Target, a bacterial type 11 methyltransferase: MKTVLHVGCGPYNPKKLHATFRGEEWQEIRLDINETVQPDIVASLTDLSAVEDDSVDAVWSSHNVEHLYPHEVAIALREFRRVLKADGFALITLPDLQQVAELVAQDKLEDPAYQSPAGAIAPLDMIYGHRASIARGNYFMAHKTGFTAKTLGNALLKAGFAQVRLKRGNNFDLWAIAHKTTPPSEET

Starting binder, a 67-residue miniprotein: DLVIIMIREGGKVWIWERDEDGDEFLSVMNDDDVDDDNIEEVLKEMRRLDKELNRFVKDDDGDNDFI

The two are predicted to dock like this:
């Protein structure tokens, strides 16, 4: 039985947990700062003290870290590393500001870039947070920092992860997998 | 058309890869963890783990919210 810590989990929705972690071999621990979404643990990403050192196999963070201020990012990433077992990893996705900035350079700040369940998404939404949600008073949707592959890779390595791999995904997403220690060889 | 570029900078090793399918990956690790004796094994494992990351990305079913 493996454990995944789902940080910034939001309201319960099985589809928010990455498909890899939905198998019966995985147990989800839901963590969120907002107690009204009924997480297993109510906590800030910057203080995971309710979670023991070396206790989880994975950390799943989707569109969450960019909601921290820049000075908070290092604190949160060190906490992600602390709670992971030695062979554990953090899986992170968030907007790739390098790709988004290319659209801004073409004067497309407010032009729809892709469609989401929440509607059309423009570069302005990817930089500053989803405008429609913020306009309805959900200020947790505001983005307070941003990343490129280089800056996210640097931040993860500085937090003490041994190896970081990054790739662009669909819809302007940046993906990172960060291993706490050097991953074991292919030999099983 | 495999392309691998390695850059050592500031105590870090950055490895960029474009695989045969055109997928691009970036890896970073501490320079101290890579030496002449292990570089071939490091690159081999990097490529295996890059394919694993690619599976994570492809298995995402697109139900992410802006939080």
């Amino acid at each position: 039985m493996k454990t995944v810590l789902h940080v910034g989990c939001g309201p319960y929705n099985p589809k928010k947990l990455h498909a890899t972690f939905r198998g019966e071999e995985w147990q989800e621990i839901r963590l969120d700062i907002n107690e009204t979404v009924q997480p297993d643990i109510v906590a800030s990403l910057t203080d995971l003290s309710a979670v023991e050192d070396d206790s989880v196999d994975a950390v799943w963070s989707s569109h969450n870290v960019e909601h921290l201020y820049p000075h908070e990012v290092a604190i949160a990433l060190r906490e992600f590393r602390r709670v992971l077992k030695a062979d554990g990893f953090a899986l992170i996705t968030l907007p790739d500001l390098q790709q988004v900035a290319e659209l801004v350079a073409q004067d497309k700040l407010e032009d729809p870039a892709y469609q989401s369940p929440a509607g059309a998404i423009a570069p302005l939404d990817m930089i500053y947070g989803h405008r429609a949600s913020i306009a309805r008073g959900n200020y947790f949707m505001a983005h307070k920092t941003g990343f490129t592959a280089k800056t996210l890779g640097n931040a993860l390595l500085k937090a003490g992860f041994a190896q970081v791999r990054l790739k662009r995904g669909n819809n302007f997403d940046l993906w990172a997998i960060a291993h706490k220690t050097t991953p074991p060889s292919e030999e099983t | 058309d495999l392309v691998i570029i390695m850059i050592r900078e500031g105590g870090k090793v950055w490895i960029w890869e474009r695989d045969e399918d055109g997928d691009e990956f970036l890896s970073v690790m501490n320079d101290d963890d890579v030496d002449d004796d292990n570089i071939e094994e490091v690159l081999k494992e990097m490529r295996r783990l890059d394919k694993e990351l690619n599976r994570f990305v492809k298995d995402d079913d697109g139900d992410n919210d802006f939080i």

The binder's third strand pairs with a target strand at V164 and L166. Its helix lies across target R165, K167 and I177, and its tail loop reaches target Y114 and I121. All structures and binding outcomes here are computed estimates, untested by experiment.

Changes are always in the binder, and their contact partners are in the target. Each mutant is made from and compared with the running best, initially the starting design. Its changes carry forward only if it replaces that design.

What does K12H+F56L+D60L+I67N do?

Result: The model finds binding much less likely. In the helix, L56 keeps target H18, T20 and L91 but loses F89 and I177, suggesting a poorer fit to this largely nonpolar patch. Loop residue 60 trades target W175 for N170, while H12 still meets L157.

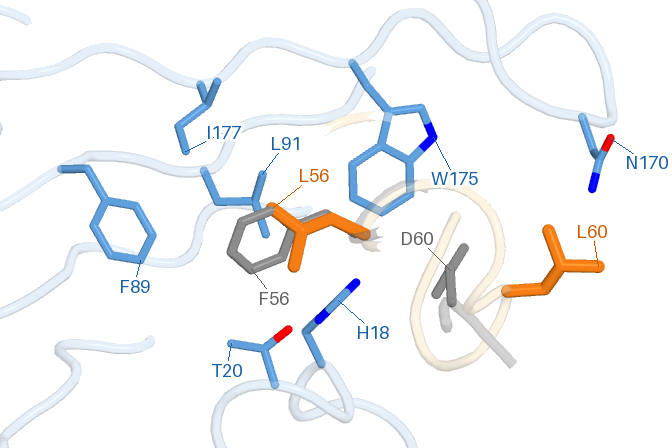
F56L+D60L near target F89, N170 and W175, with old side chains gray, new ones orange and target residues blue. Throughout, dashed lines are the polar contacts of just the one model drawn; the discussion ignores those that don't recur across predictions.

How does D23F+F25N+L26M in the pairing strand fare?

Result: It is far less likely to bind, by the model. M26 preserves the backbone hydrogen bond to target L166, but F23 gives up the salt bridge to K167 and N25 only grazes that lysine. Backbone pairing alone seems insufficient.

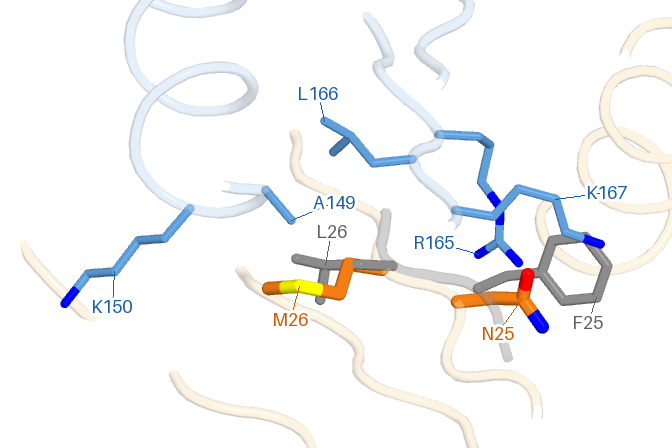
L26M+F25N beside target A149, L166 and K167.

What about S27L+V57I+D59Y?

Result: Predicted binding becomes much less likely. Strand residue L27 gains packing against target Q163 and R165, and helix residue I57 adds G169, while Y59 makes little contact. Binder W14 loses target G153 and binder N30 loses L157, so the added bulk may disturb the fit elsewhere.

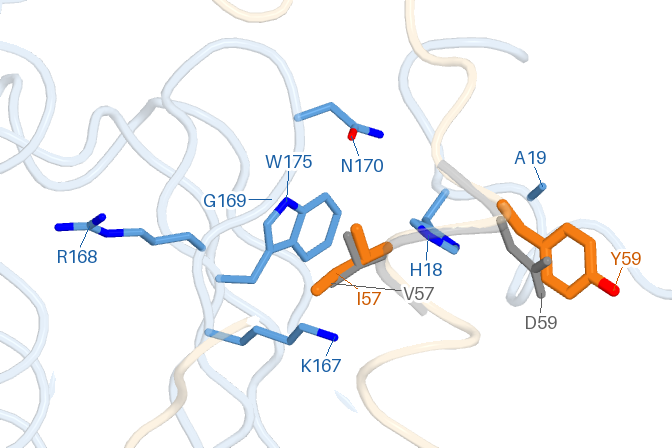
V57I+D59Y with target H18, G169 and W175.

What follows from S27T+N30D+D65Y+F66D?

Result: The modelled chance of binding falls steeply. In the tail, F66 lay against target Y114, I121, H130 and M141, which the small, charged aspartate hardly reaches. New hydrogen bonds, from T27 to target R165 and Y65 to D173, apparently cannot compensate.

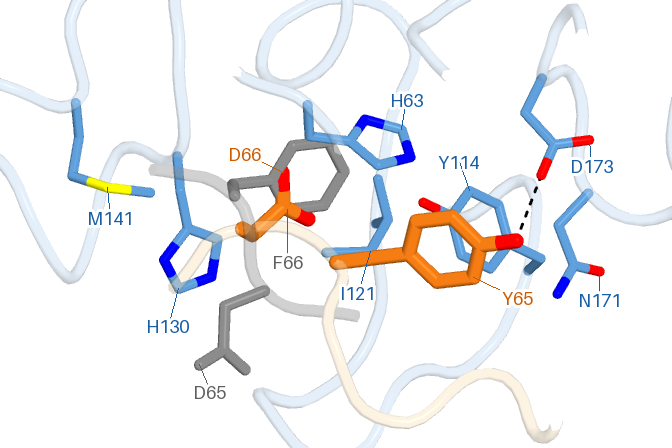
F66D+D65Y with target H63, Y114, I121 and D173.

How does K12M+L49F+F56Y compare?

Result: This mutant is less likely to bind, by the model. Y56 retains phenylalanine's partners and M12 adds target K158, but helix residue 49 loses R165. That loss, or a hydroxyl in nonpolar surroundings, could be the cost.

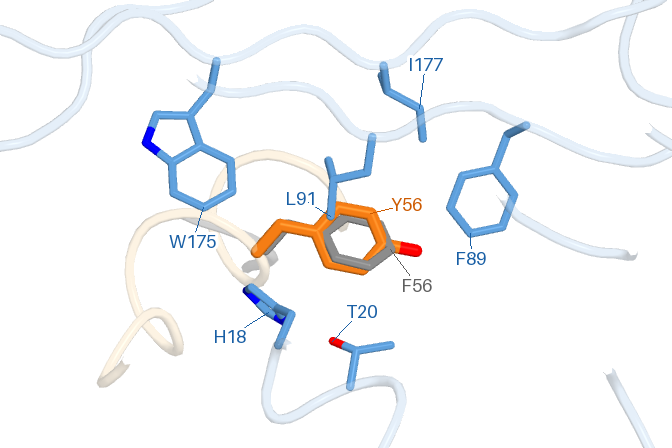
F56Y among target H18, F89, L91 and I177.

What happens with E24D+S27K+D59N+F66L?

Result: Binding is far less likely, according to the model. The binder cannot be placed reliably, so contacts offer no explanation.

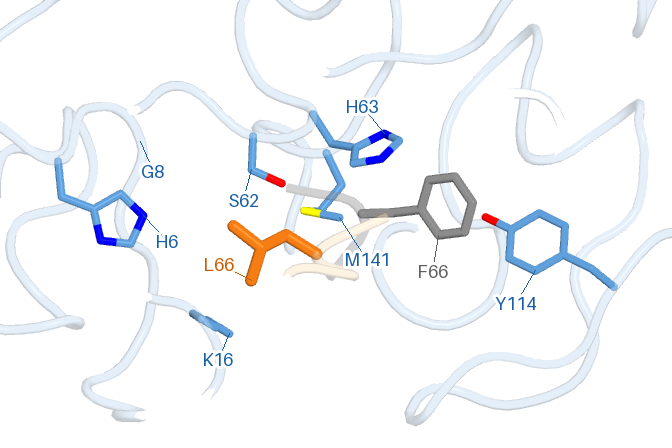
F66L with target H63, Y114 and M141.

Where does L26Q+E41V+M46R+R48Q lead?

Result: It leads to a much lower predicted chance of binding. Q26 keeps the strand pairing but leaves target A149, and helix residue 48 loses its hydrogen bond to the P184 backbone. R46 also brings a positive charge against target R165, plausibly an unfavorable match.

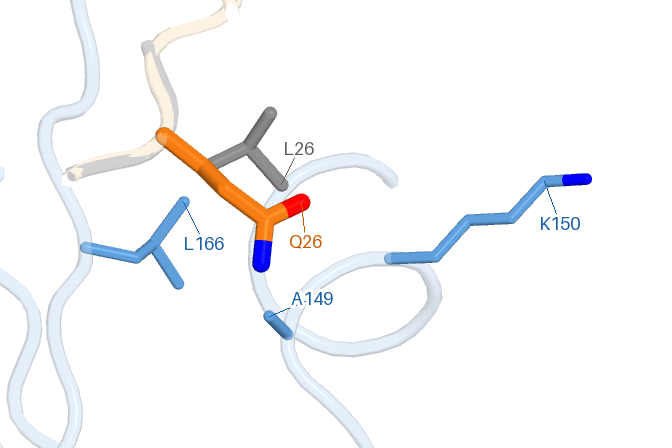
L26Q beside target A149, K150 and L166.

What is the effect of L26V+L53Q+F56E+D63N?

Result: The model judges it much less likely to bind. The binder shifts, with Q53 keeping only target I177 and E56 exchanging the nonpolar patch for a salt bridge to K167. Polar side chains probably suit this helix face poorly.

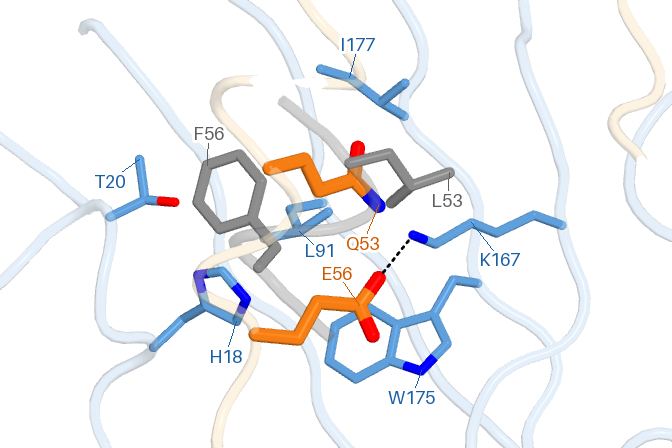
F56E+L53Q near target L91, K167 and I177, with the old binder overlaid on the new pose.

How does F25Q+K44I+L49R+D63Q turn out?

Result: Its computed likelihood of binding drops sharply. I44 cannot keep the salt bridge to target E186, and Q25 moves from K167 to R165. R49 puts a positive charge where leucine rested on target R165, so repulsion may contribute.

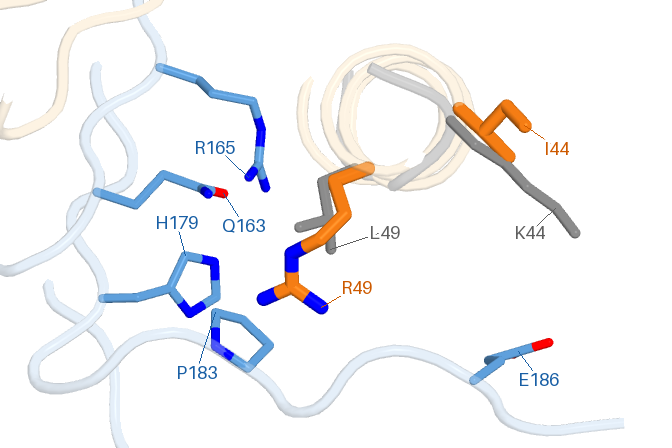
L49R+K44I near target R165, P183 and E186.

What comes of S27W+N54W+F66H?

Result: By the model, binding is far less likely. W54 spreads across the target's strands but loses asparagine's hydrogen bond to K167, and H66 forms hydrogen bonds with target H63 and Y114. The binder changes position, perhaps to accommodate the tryptophans, and its L49 loses target R165.

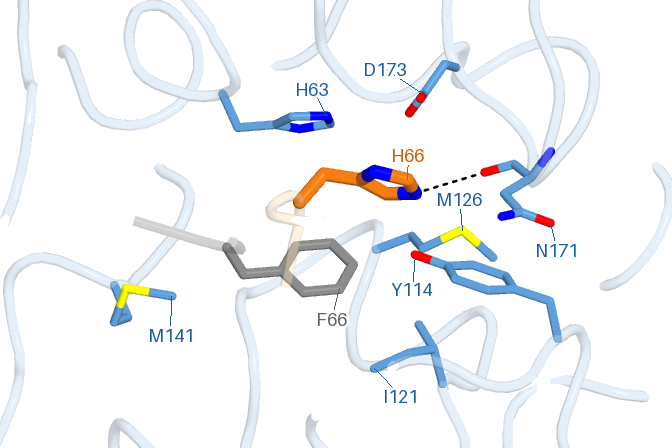
F66H beside target H63, Y114 and M141.

What does D23E+F66M+I67V do?

Result: It makes binding less likely in the model. E23 preserves the salt bridge to target K167, and terminal V67 gains packing on I121, D125 and M126. However, M66 retains only target M141, and losing the ring's broad contact may outweigh that gain.

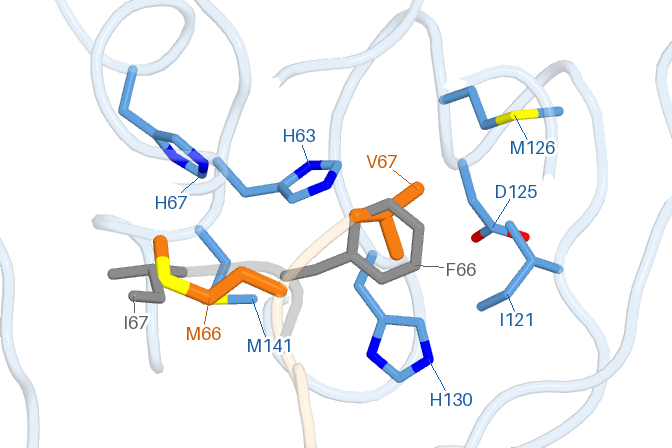
I67V+F66M near target I121, M126 and M141, with the old binder overlaid on the new pose.

How about F25L+L49H+D50Y?

Result: This mutant is predicted to be much less likely to bind. In the helix, H49 still meets target R165, but Y50 forfeits the salt bridge to it and finds no lasting partner. L25 only brushes target K167. Both losses may matter.

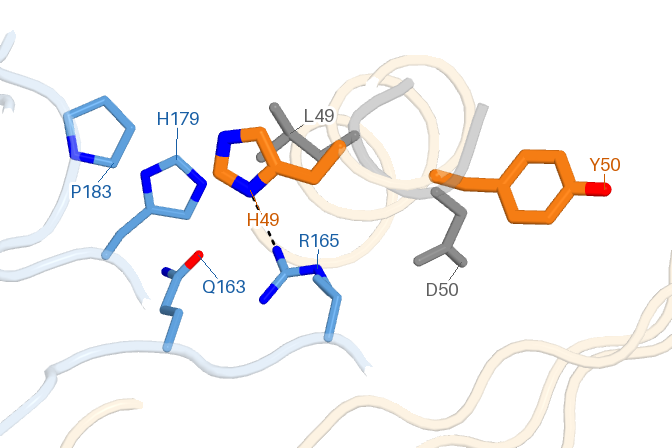
L49H+D50Y near target R165, H179 and P183.

How does F25L+M29Y+N64H fare?

Result: The model gives it a far lower chance of binding. Y29 loosens contact with target Q163, and the helix loses contacts with P183, S185 and E186. Yet L25 keeps target K167 and tail residue H64 gains a hydrogen bond to S62, so the contacts give no clear cause.

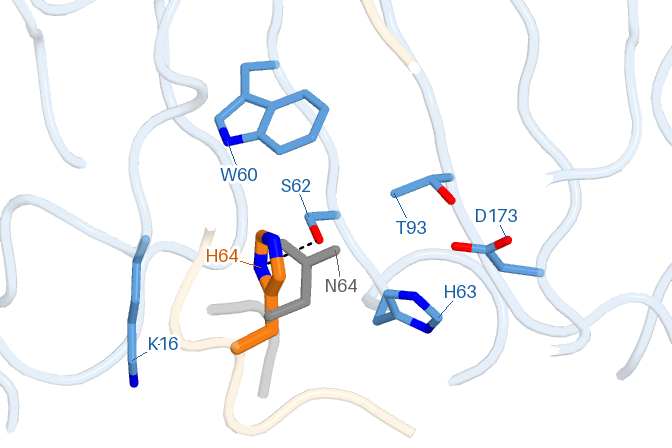
N64H near target S62, H63 and D173.

What happens with F56M+D60A+D63E+I67V?

Result: It is more likely to bind, by the model, and becomes the running best. Flexible M56 keeps target F89 and I177, which leucine lost. A60 stays against target W175 while removing a negative charge near D173. E63 retains target K15, and V67 settles against I121 and H130. Relief of repulsion and better tail packing are plausible reasons, but no change is tested alone.

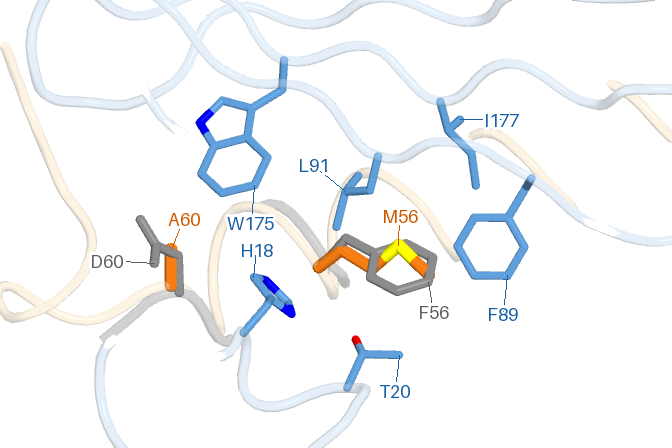
F56M+D60A with target F89, L91, W175 and I177.

What follows from L26I+D59Y+E63D?

Result: Modelled binding becomes much less likely. The shorter D63 loses target K15, although aspartate reached it in the starting design. I26 keeps the strand pairing and Y59 gains packing on target H18 and A19, so the contacts explain the large drop poorly.

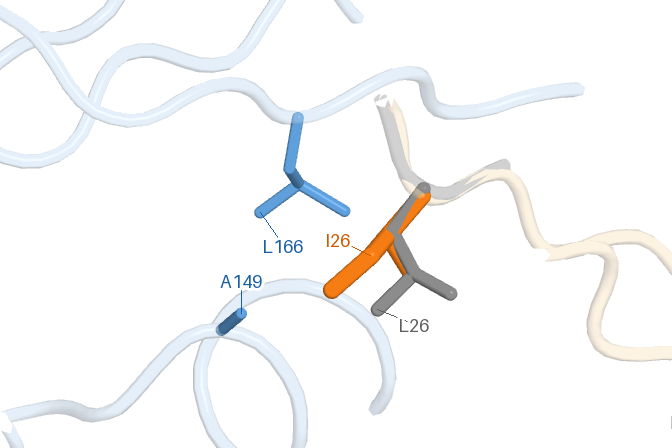
L26I beside target A149 and L166.

How does N30P+E45T+V67I compare?

Result: The model finds it more likely to bind, and it becomes the running best. T45 keeps target S185, I67 keeps I121 and H130, and P30 only skims L157. Proline might stiffen the backbone usefully, but the contacts do not explain the gain.

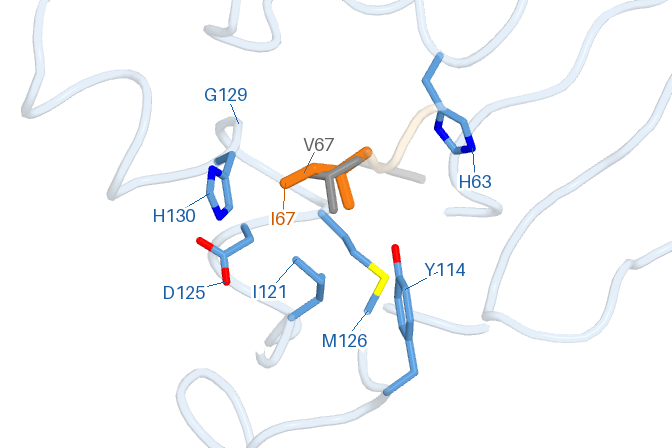
V67I near target I121, M126 and H130.

What is the effect of D23E+E24W+M46H+D59N?

Result: Its predicted chance of binding is far lower. E23 retains the salt bridge to target K167, H46 gains a hydrogen bond to R165, and W24 and N59 make only glancing contact. Binder W14 loses target G153, but the cause remains unclear.

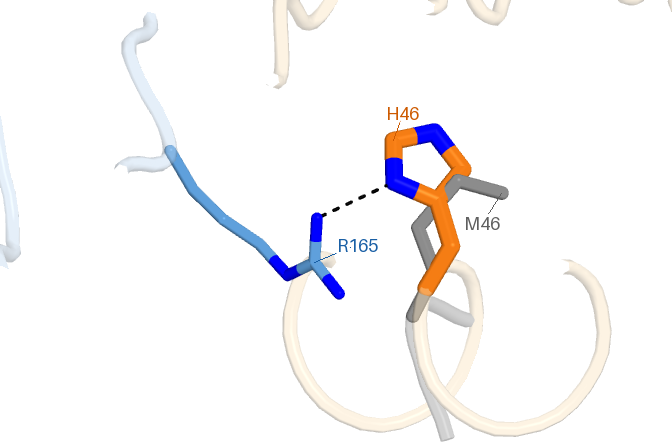
M46H beside target R165.

The overall best is more likely to bind than the start, by the model. It carries N30P+E45T+F56M+D60A+D63E, with position 67 back at isoleucine.

Final binder: DLVIIMIREGGKVWIWERDEDGDEFLSVMPDDDVDDDNIEEVLKTMRRLDKELNRMVKDADGENDFI

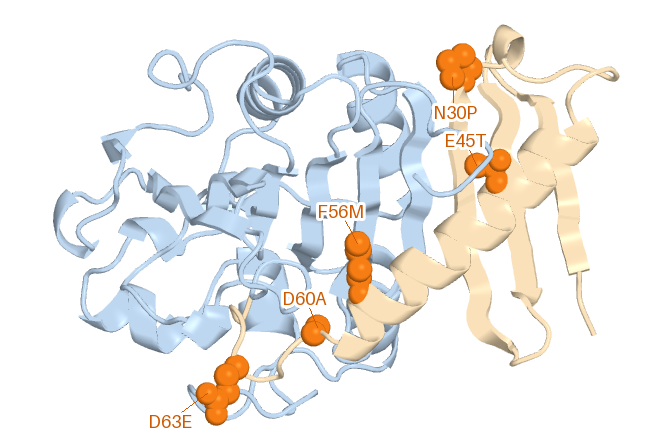
The final complex, with the target pale blue, the binder pale orange and side chains that differ from the start as orange spheres.

Because changes come in groups, preferences at single positions are inferences. The predictions favor a binder strand whose L26 and V28 pair with target L166 and V164, with W14 alongside on the target helix. They favor surrounding target K167 with an acid at binder position 23, phenylalanine at 25 and asparagine at 54.

Along the binder helix, they favor nonpolar L49, L53, M56 and V57, followed by a small, neutral residue at 60 against target W175. In the tail, they favor acids at 61 and 63 near target R22 and K15, phenylalanine at 66 (which ends up against S116 and A118), and isoleucine or valine at 67.

The predictions disfavor mutants that put charge on the helix's nonpolar face, place arginine beside target R165, replace binder F66, or enlarge position 27, even when new contacts appear.